The target is a helix-turn-helix transcriptional regulator from Demequina.

Target sequence: MPPRRTRPRDLGSDWPDRVVDDPAGEVARRIAVALRTATAGLSLRQVAEATGVNYTTVRDVLLGNTFGDSITISRLEIGLGVALWPADFTAAAARRRGVADDAEAP

Starting minibinder sequence: MSDRELARKLALEMAEDVKEELENGEKPSLSKEEFAEAMAEFKGDDEIDRLEEEVKRLMEERGY

The predicted pose of the binder on its target:
Amino acid sequence: MPPRRTRPRDLGSDWPDRVVDDPAGEVARRIAVALRTATAGLSLRQVAEATGVNYTTVRDVLLGNTFGDSITISRLEIGLGVALWPADFTAAAARRRGVADDAEAP
Amino acid sequence: MSDRELARKLALEMAEDVKEELENGEKPSLSKEEFAEAMAEFKGDDEIDRLEEEVKRLMEERGY
């Protein structure tokens, strides 16, 4: 079951300018935005060379055409010297699930 | 930069890179299929259409 059938950009509207309601889609949006910032002023070739990530995969993460797997995201982070995974977002999303459950209890 | 502006910039960059690789006798960074996919969104853009035709000709000449 290849994940390539659903693109992060298709999970929201006005991507990447608007928040995506689906948490996995919002993670991918935040990664794409962070990668755009981290690679400002670099060519795709320079990014691919710095990270060991395939040329087309770099483009696809930037454009929201693919969900980056853990291997891809880690290579991008290590090669560029930046954090891309939105840890604060995922922690907050987990807490909101807990708050929503508590709200339904009373 | 808008999302469409970035996508166009990347398409031009990829086309120019592949063209340079082929002109230098190097193996292109994109397969014929990957290149066609990268250009598809920008059909009708004069600059991209011109580069795409040029790259396709070079690929054919080089046996790709």

All structures and outcomes here are computed predictions, and none has been measured in an experiment.

## Phenylalanine at 14

Problem: The starting design is our reference, the one to beat. What does M14→F do in the binder's first helix?

Solution: It is predicted to impair binding severely. M14 rests against target L44, Y55 and R59, whereas the variant cannot be confidently placed. A rigid ring may fit poorly where flexible methionine can adapt.

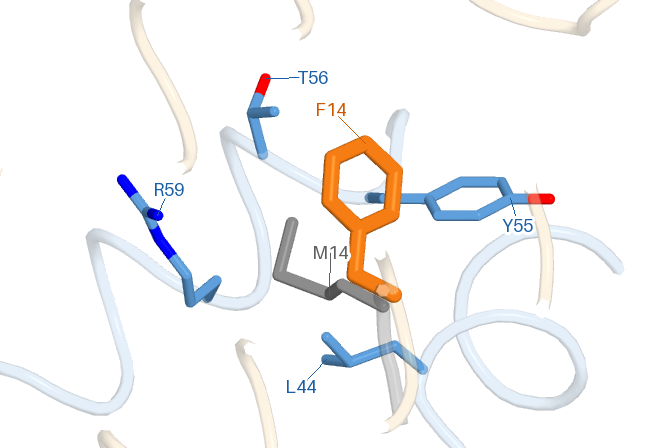
M14→F beside target L44, Y55 and R59, with the old side chain gray, the new one orange and target residues blue. Dashes in these pictures mark polar contacts in a single prediction; the text follows the consensus of the predictions, so the two can differ.

## Tyrosine at 14

Problem: How does M14→Y, a ring with a hydroxyl, fare?

Solution: It comes out far behind in the prediction, also without a reliable pose. Ring bulk near target L44, Y55 and R59 is again the likely obstacle.

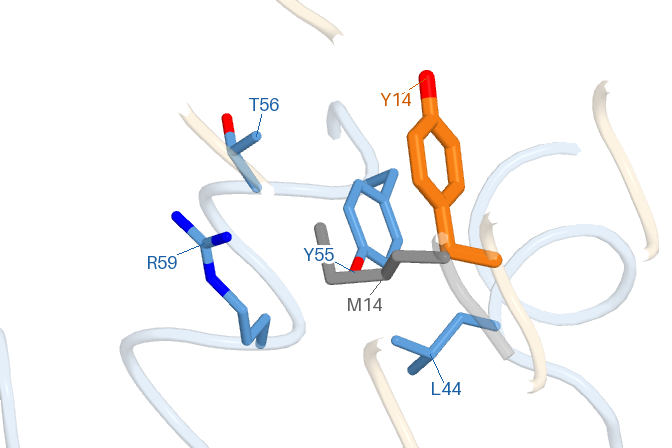
M14→Y near target L44, Y55, T56 and R59.

## First helix and loop

Problem: What if D3→E, M14→F and E21→Q in the first helix accompany S31→D in the following loop?

Solution: The set is predicted to be very harmful. In the reference, D3 forms salt bridges with target R9 and R36, E21 pairs with target R45, and S31 has no stable partner. The variant's placement is uncertain, and M14→F alone could account for that.

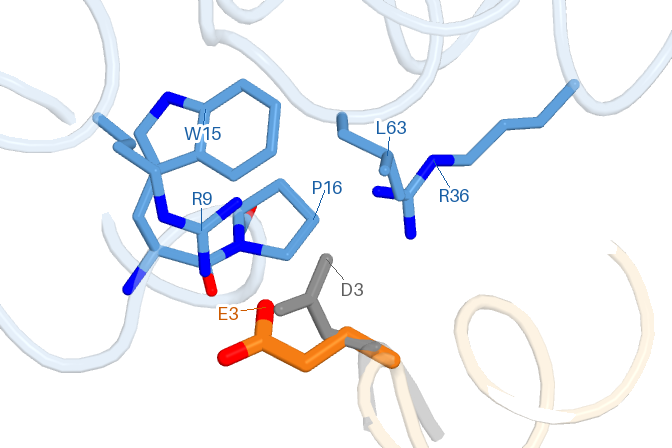
D3→E, overlaid on the reference pose, near target R9, P16 and R36.

## Leucine at 13

Problem: What follows from E13→L, midway along the first helix?

Solution: Predicted binding is greatly impaired, and no dependable pose emerges. E13 lies against target S43 and L44 and hydrogen-bonds to the L44 backbone. Leucine's side chain cannot make that bond, which probably matters.

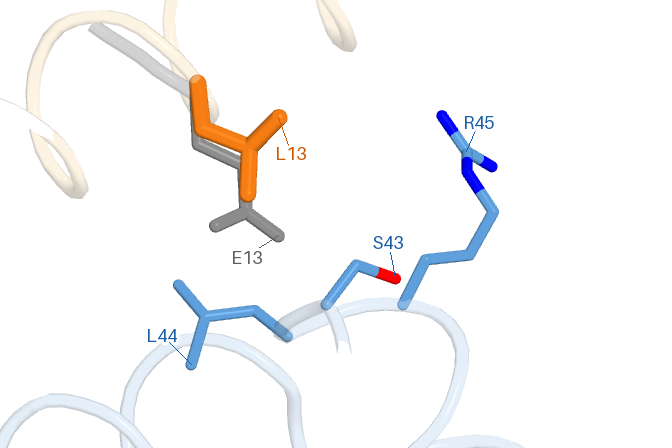
L13 from E13→L, overlaid on the reference pose, by target S43, L44 and R45.

## Positions 6 and 13

Problem: How do L6→Y and E13→R perform together in the first helix?

Solution: They come out behind in the prediction. Y6 keeps leucine's contacts with target R36 and L63 and adds L62. R13 still touches target S43 but bonds to the backbone of L42 instead of L44. Meanwhile, target R45 loses its salt bridge to binder D17 and gains one to E26. Neither mutation can be blamed separately.

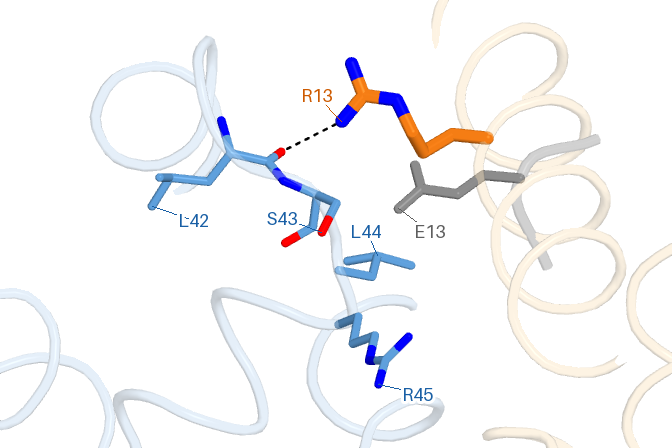
E13→R alongside target L42, S43, L44 and R45.

## Glutamate at 3

Problem: D3→E lengthens an acid near the binder's N-terminus. Does one carbon matter?

Solution: Yes, it is predicted to be very harmful. E3 keeps the salt bridge to target R9, loses the one to R36, and leans on W15 instead of P16. Aspartate's shorter reach seems suited to engaging both arginines.

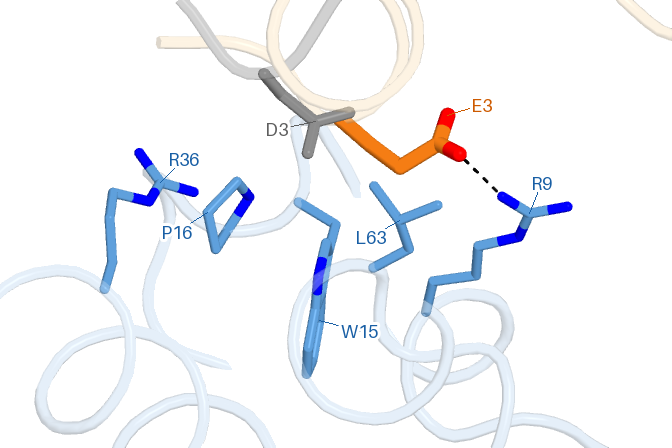
D3→E among target R9, W15, P16 and R36.

## Across two helices

Problem: What happens with D3→Q and M14→Y, plus E37→W and A38→E in the second helix?

Solution: The variant falls far behind in the prediction. Neutral Q3 replaces the salt bridges with hydrogen bonds to target R36 and the L63 backbone, and Y14 retains only target Y55. W37 has no lasting contact, while E38 gains a salt bridge to target R59. That gain apparently cannot offset the losses.

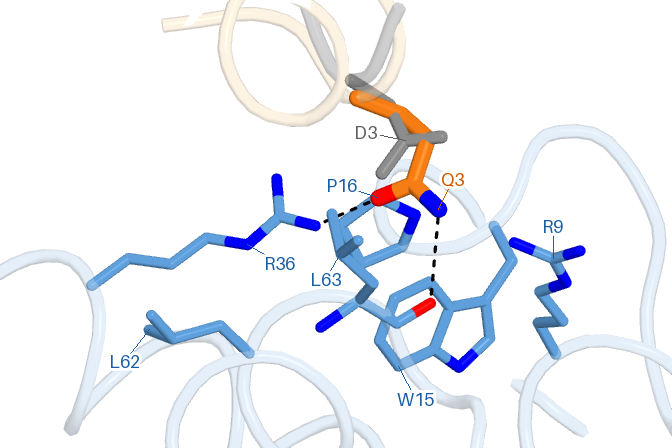
D3→Q with target R9, W15, R36 and L63.

## Tyrosine at 13

Problem: What does E13→Y do on its own?

Solution: It is predicted to impair binding sharply, leaving no trustworthy pose. Tyrosine can form hydrogen bonds, but its shape probably prevents it from copying glutamate's bond to the target L44 backbone.

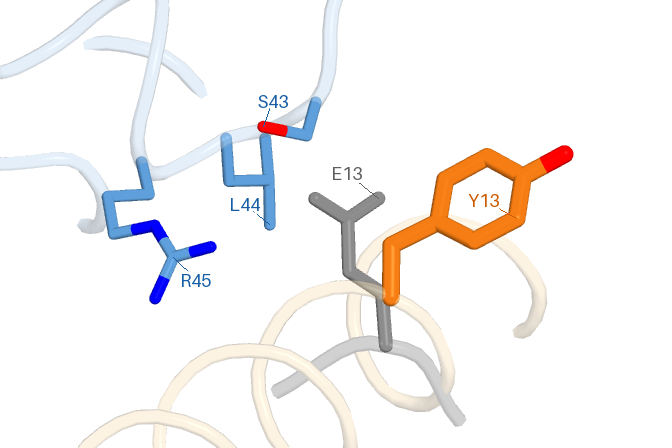
E13→Y next to target S43, L44 and R45.

## Along the first helix

Problem: How does the binder respond to A7→R, M14→F, D17→F and E21→Q?

Solution: Together they are predicted to be very harmful. A7 touched target L63, whereas R7 puts a positive charge near target R9. F14 only grazes the target. F17 still meets target Y55, but both salt bridges to R45, from positions 17 and 21, disappear. Repulsion and looser packing may both contribute.

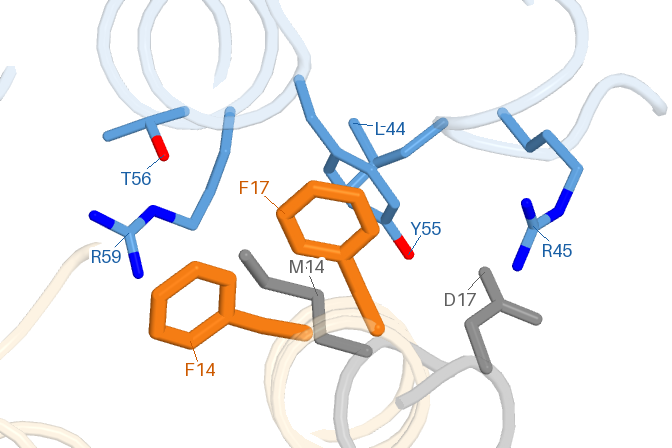
M14→F and D17→F facing target L44, R45, Y55 and R59.

## Isoleucine in the loop

Problem: L30→I moves a side-chain branch closer to the backbone. What is the effect?

Solution: The variant comes out far behind in the prediction. Either residue contacts target Y55, but binder E13 stops packing against target L44, and binder D17 against Y55. The new shape may nudge the first helix out of position.

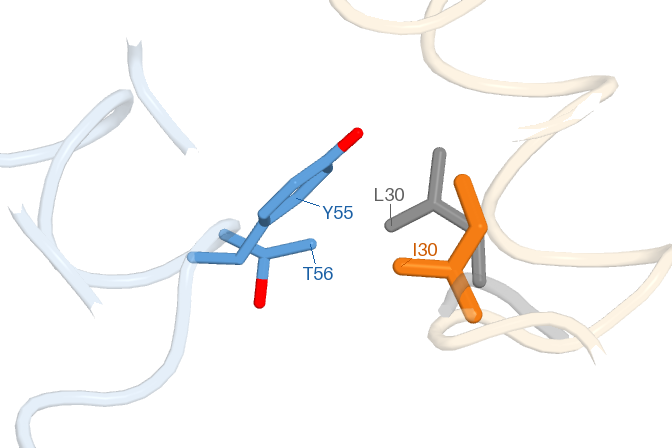
L30→I beside target Y55 and T56.

## Positions 13 and 17

Problem: What about neutralizing two first-helix acids with E13→Y and D17→Q?

Solution: This is predicted to impair binding heavily, with no convincing placement. The reference's D17 makes a salt bridge to target R45, which glutamine cannot. However, E13→Y was already damaging alone, so the effect of Q17 is unclear.

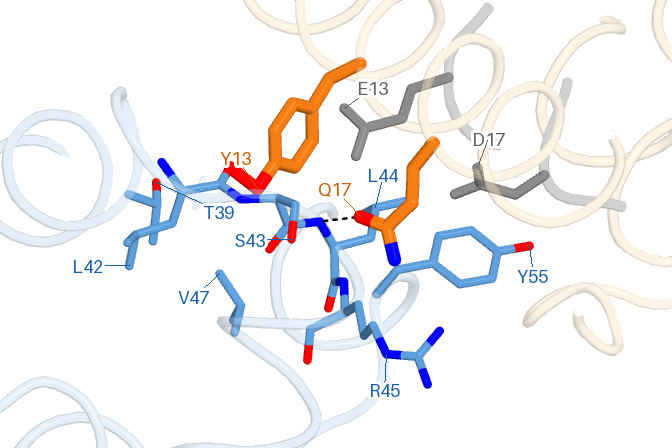
E13→Y and D17→Q near target S43, L44, R45 and Y55.

## Valine at 37

Problem: Does E37→V in the second helix make a difference?

Solution: It is predicted to be harmful. E37 merely brushes target R59, and V37 has no steady partner, so contacts explain little. Lost charge attraction or valine's low helix preference could be responsible.

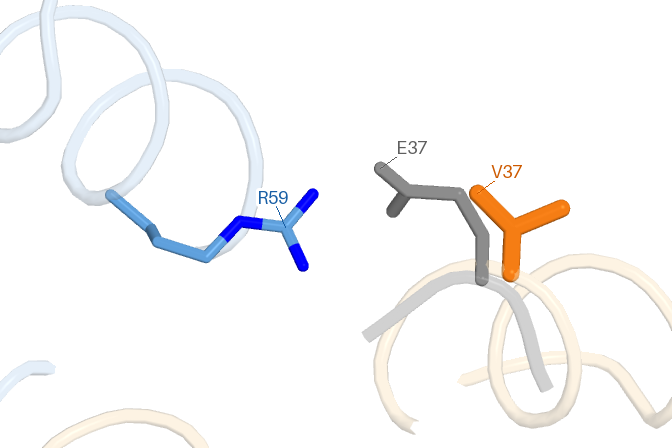
E37→V with target R59.

## Positions 18 and 41

Problem: What comes of V18→T in the first helix with E41→S in the loop after the second?

Solution: The pair is predicted to improve binding, and this variant becomes the reference. Neither position holds a stable target contact before or after, and binder D17 even loses its hydrogen bond and packing with target Y55. The contacts do not explain the gain.

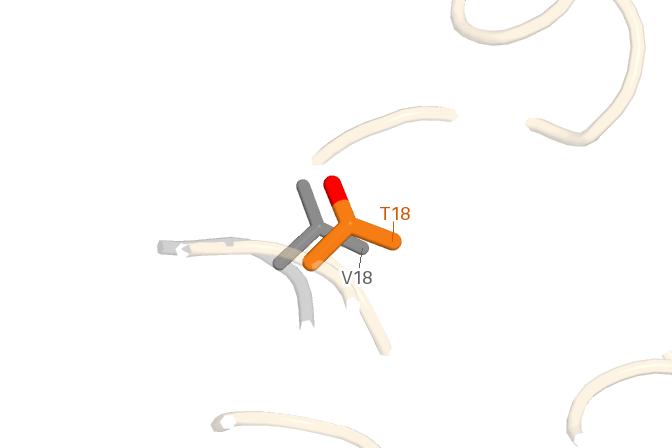
V18→T, with no target residue near enough to draw.

## Valine at 14

Problem: With T18 and S41 in place, how does M14→V fare?

Solution: It comes out behind in the prediction, so M14 stays. The shorter valine scarcely reaches target L44, Y55 and R59, and binder L6 and A7 lose touch with target L63. In this background, valine seems to leave the interface underfilled.

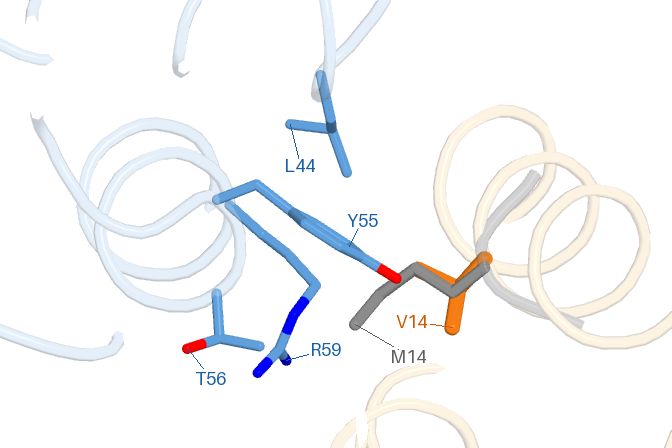
M14→V opposite target L44, Y55, T56 and R59.

## Leucine at 17

Problem: D17→L swaps a first-helix acid for a hydrophobic residue. Which way does that go?

Solution: The mutation is predicted to be helpful and joins the reference. L17 gives up the salt bridge to target R45 but nestles against both R45 and Y55. Binder E20 now pairs with that arginine, E21 hydrogen-bonds to that tyrosine, and M14 reaches target T56, although L6 and A7 leave target L63. Leucine plausibly adds nonpolar packing while a neighbor supplies the charge.

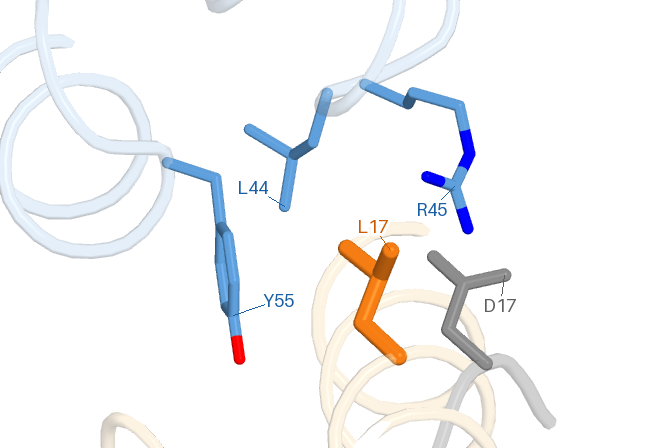
D17→L against target L44, R45 and Y55.

## Across three helices

Problem: What happens when M14→V comes with E33→R and A38→T in the second helix and I48→V in the third?

Solution: The variant comes out ahead in the prediction, and all four mutations enter the reference. V14 keeps target Y55 and R59 but drops L44 and T56. T38 hydrogen-bonds to target R59, which alanine only skimmed. Positions 33 and 48 have no steady target contact either way. The new bond, or having L17 nearby, may make valine acceptable here, but no single mutation can take the credit.

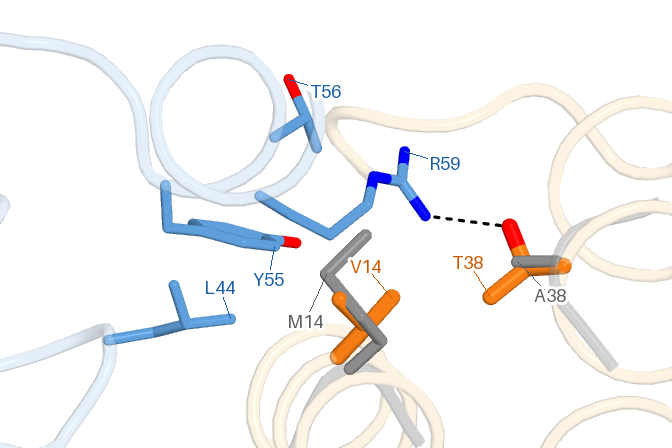
M14→V and A38→T around target L44, Y55, T56 and R59.

## Glutamine at 18

Problem: What does T18→Q, a longer polar residue in the first helix, change?

Solution: It is predicted to be neutral, and the reference keeps T18. Both residues only graze target Y55, and a new hydrogen bond from binder S29 to that tyrosine brings no evident advantage.

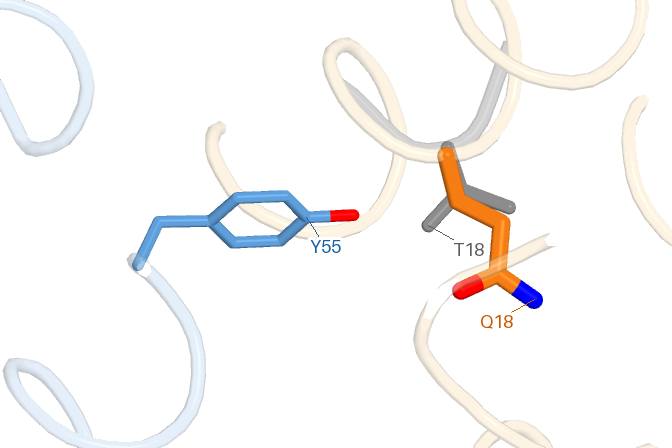
T18→Q near target Y55.

## Charges at 14 and 17

Problem: How do V14→K and L17→D work together?

Solution: They are predicted to impair binding drastically, and the reference stands. V14 and L17 cover target R45, Y55 and R59, while the variant has no credible pose. Earlier designs accommodated D17, so repulsion between K14 and target R59 is a reasonable suspect, though untested alone.

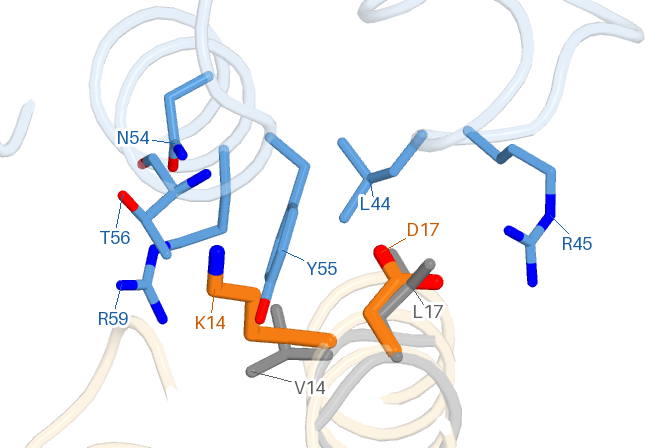
V14→K and L17→D, overlaid on the reference pose, near target R45, Y55 and R59.

## What the target wants

The best design carries M14→V, D17→L, V18→T, E33→R, A38→T, E41→S and I48→V. It comes out far ahead of the start in the prediction, with a confidently modelled interface.

Final sequence: MSDRELARKLALEVAELTKEELENGEKPSLSKREFAETMASFKGDDEVDRLEEEVKRLMEERGY

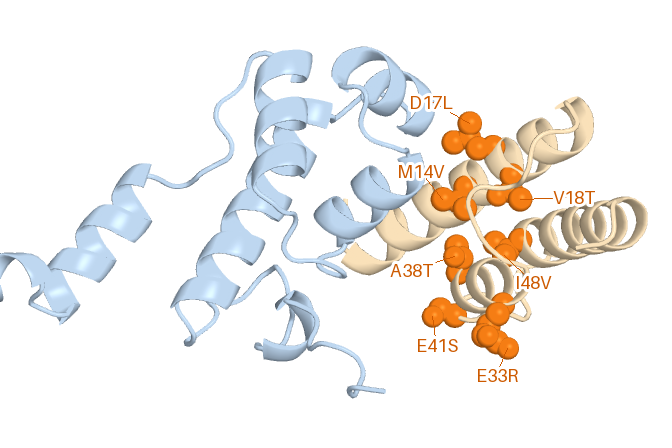
The final complex, with the target pale blue, the binder pale orange and side chains that differ from the start as orange spheres.

The predictions favor a binder whose first helix carries most of the interface, with two precisely placed acids. Aspartate at 3 bridges target R9 and R36, and glutamate at 13 bonds to the target L44 backbone. Between them, binder L6 rests on target R36, and L10 on target L44, R59, L62 and L63.

Around target R45, Y55 and R59, they favor aliphatic side chains with a polar rim. That means leucine at 17 and 30, and methionine at 14 or, in the final combination, valine. On the rim, binder E20 pairs with target R45, while E21 and T38 hydrogen-bond to target Y55 and R59, respectively.

The predictions argue against aromatic rings at 14, replacing E13, valine at 37 and, more tentatively, positive charges facing the target's arginines. Even conservative swaps deserve caution, since D3→E and L30→I each carry a large predicted cost.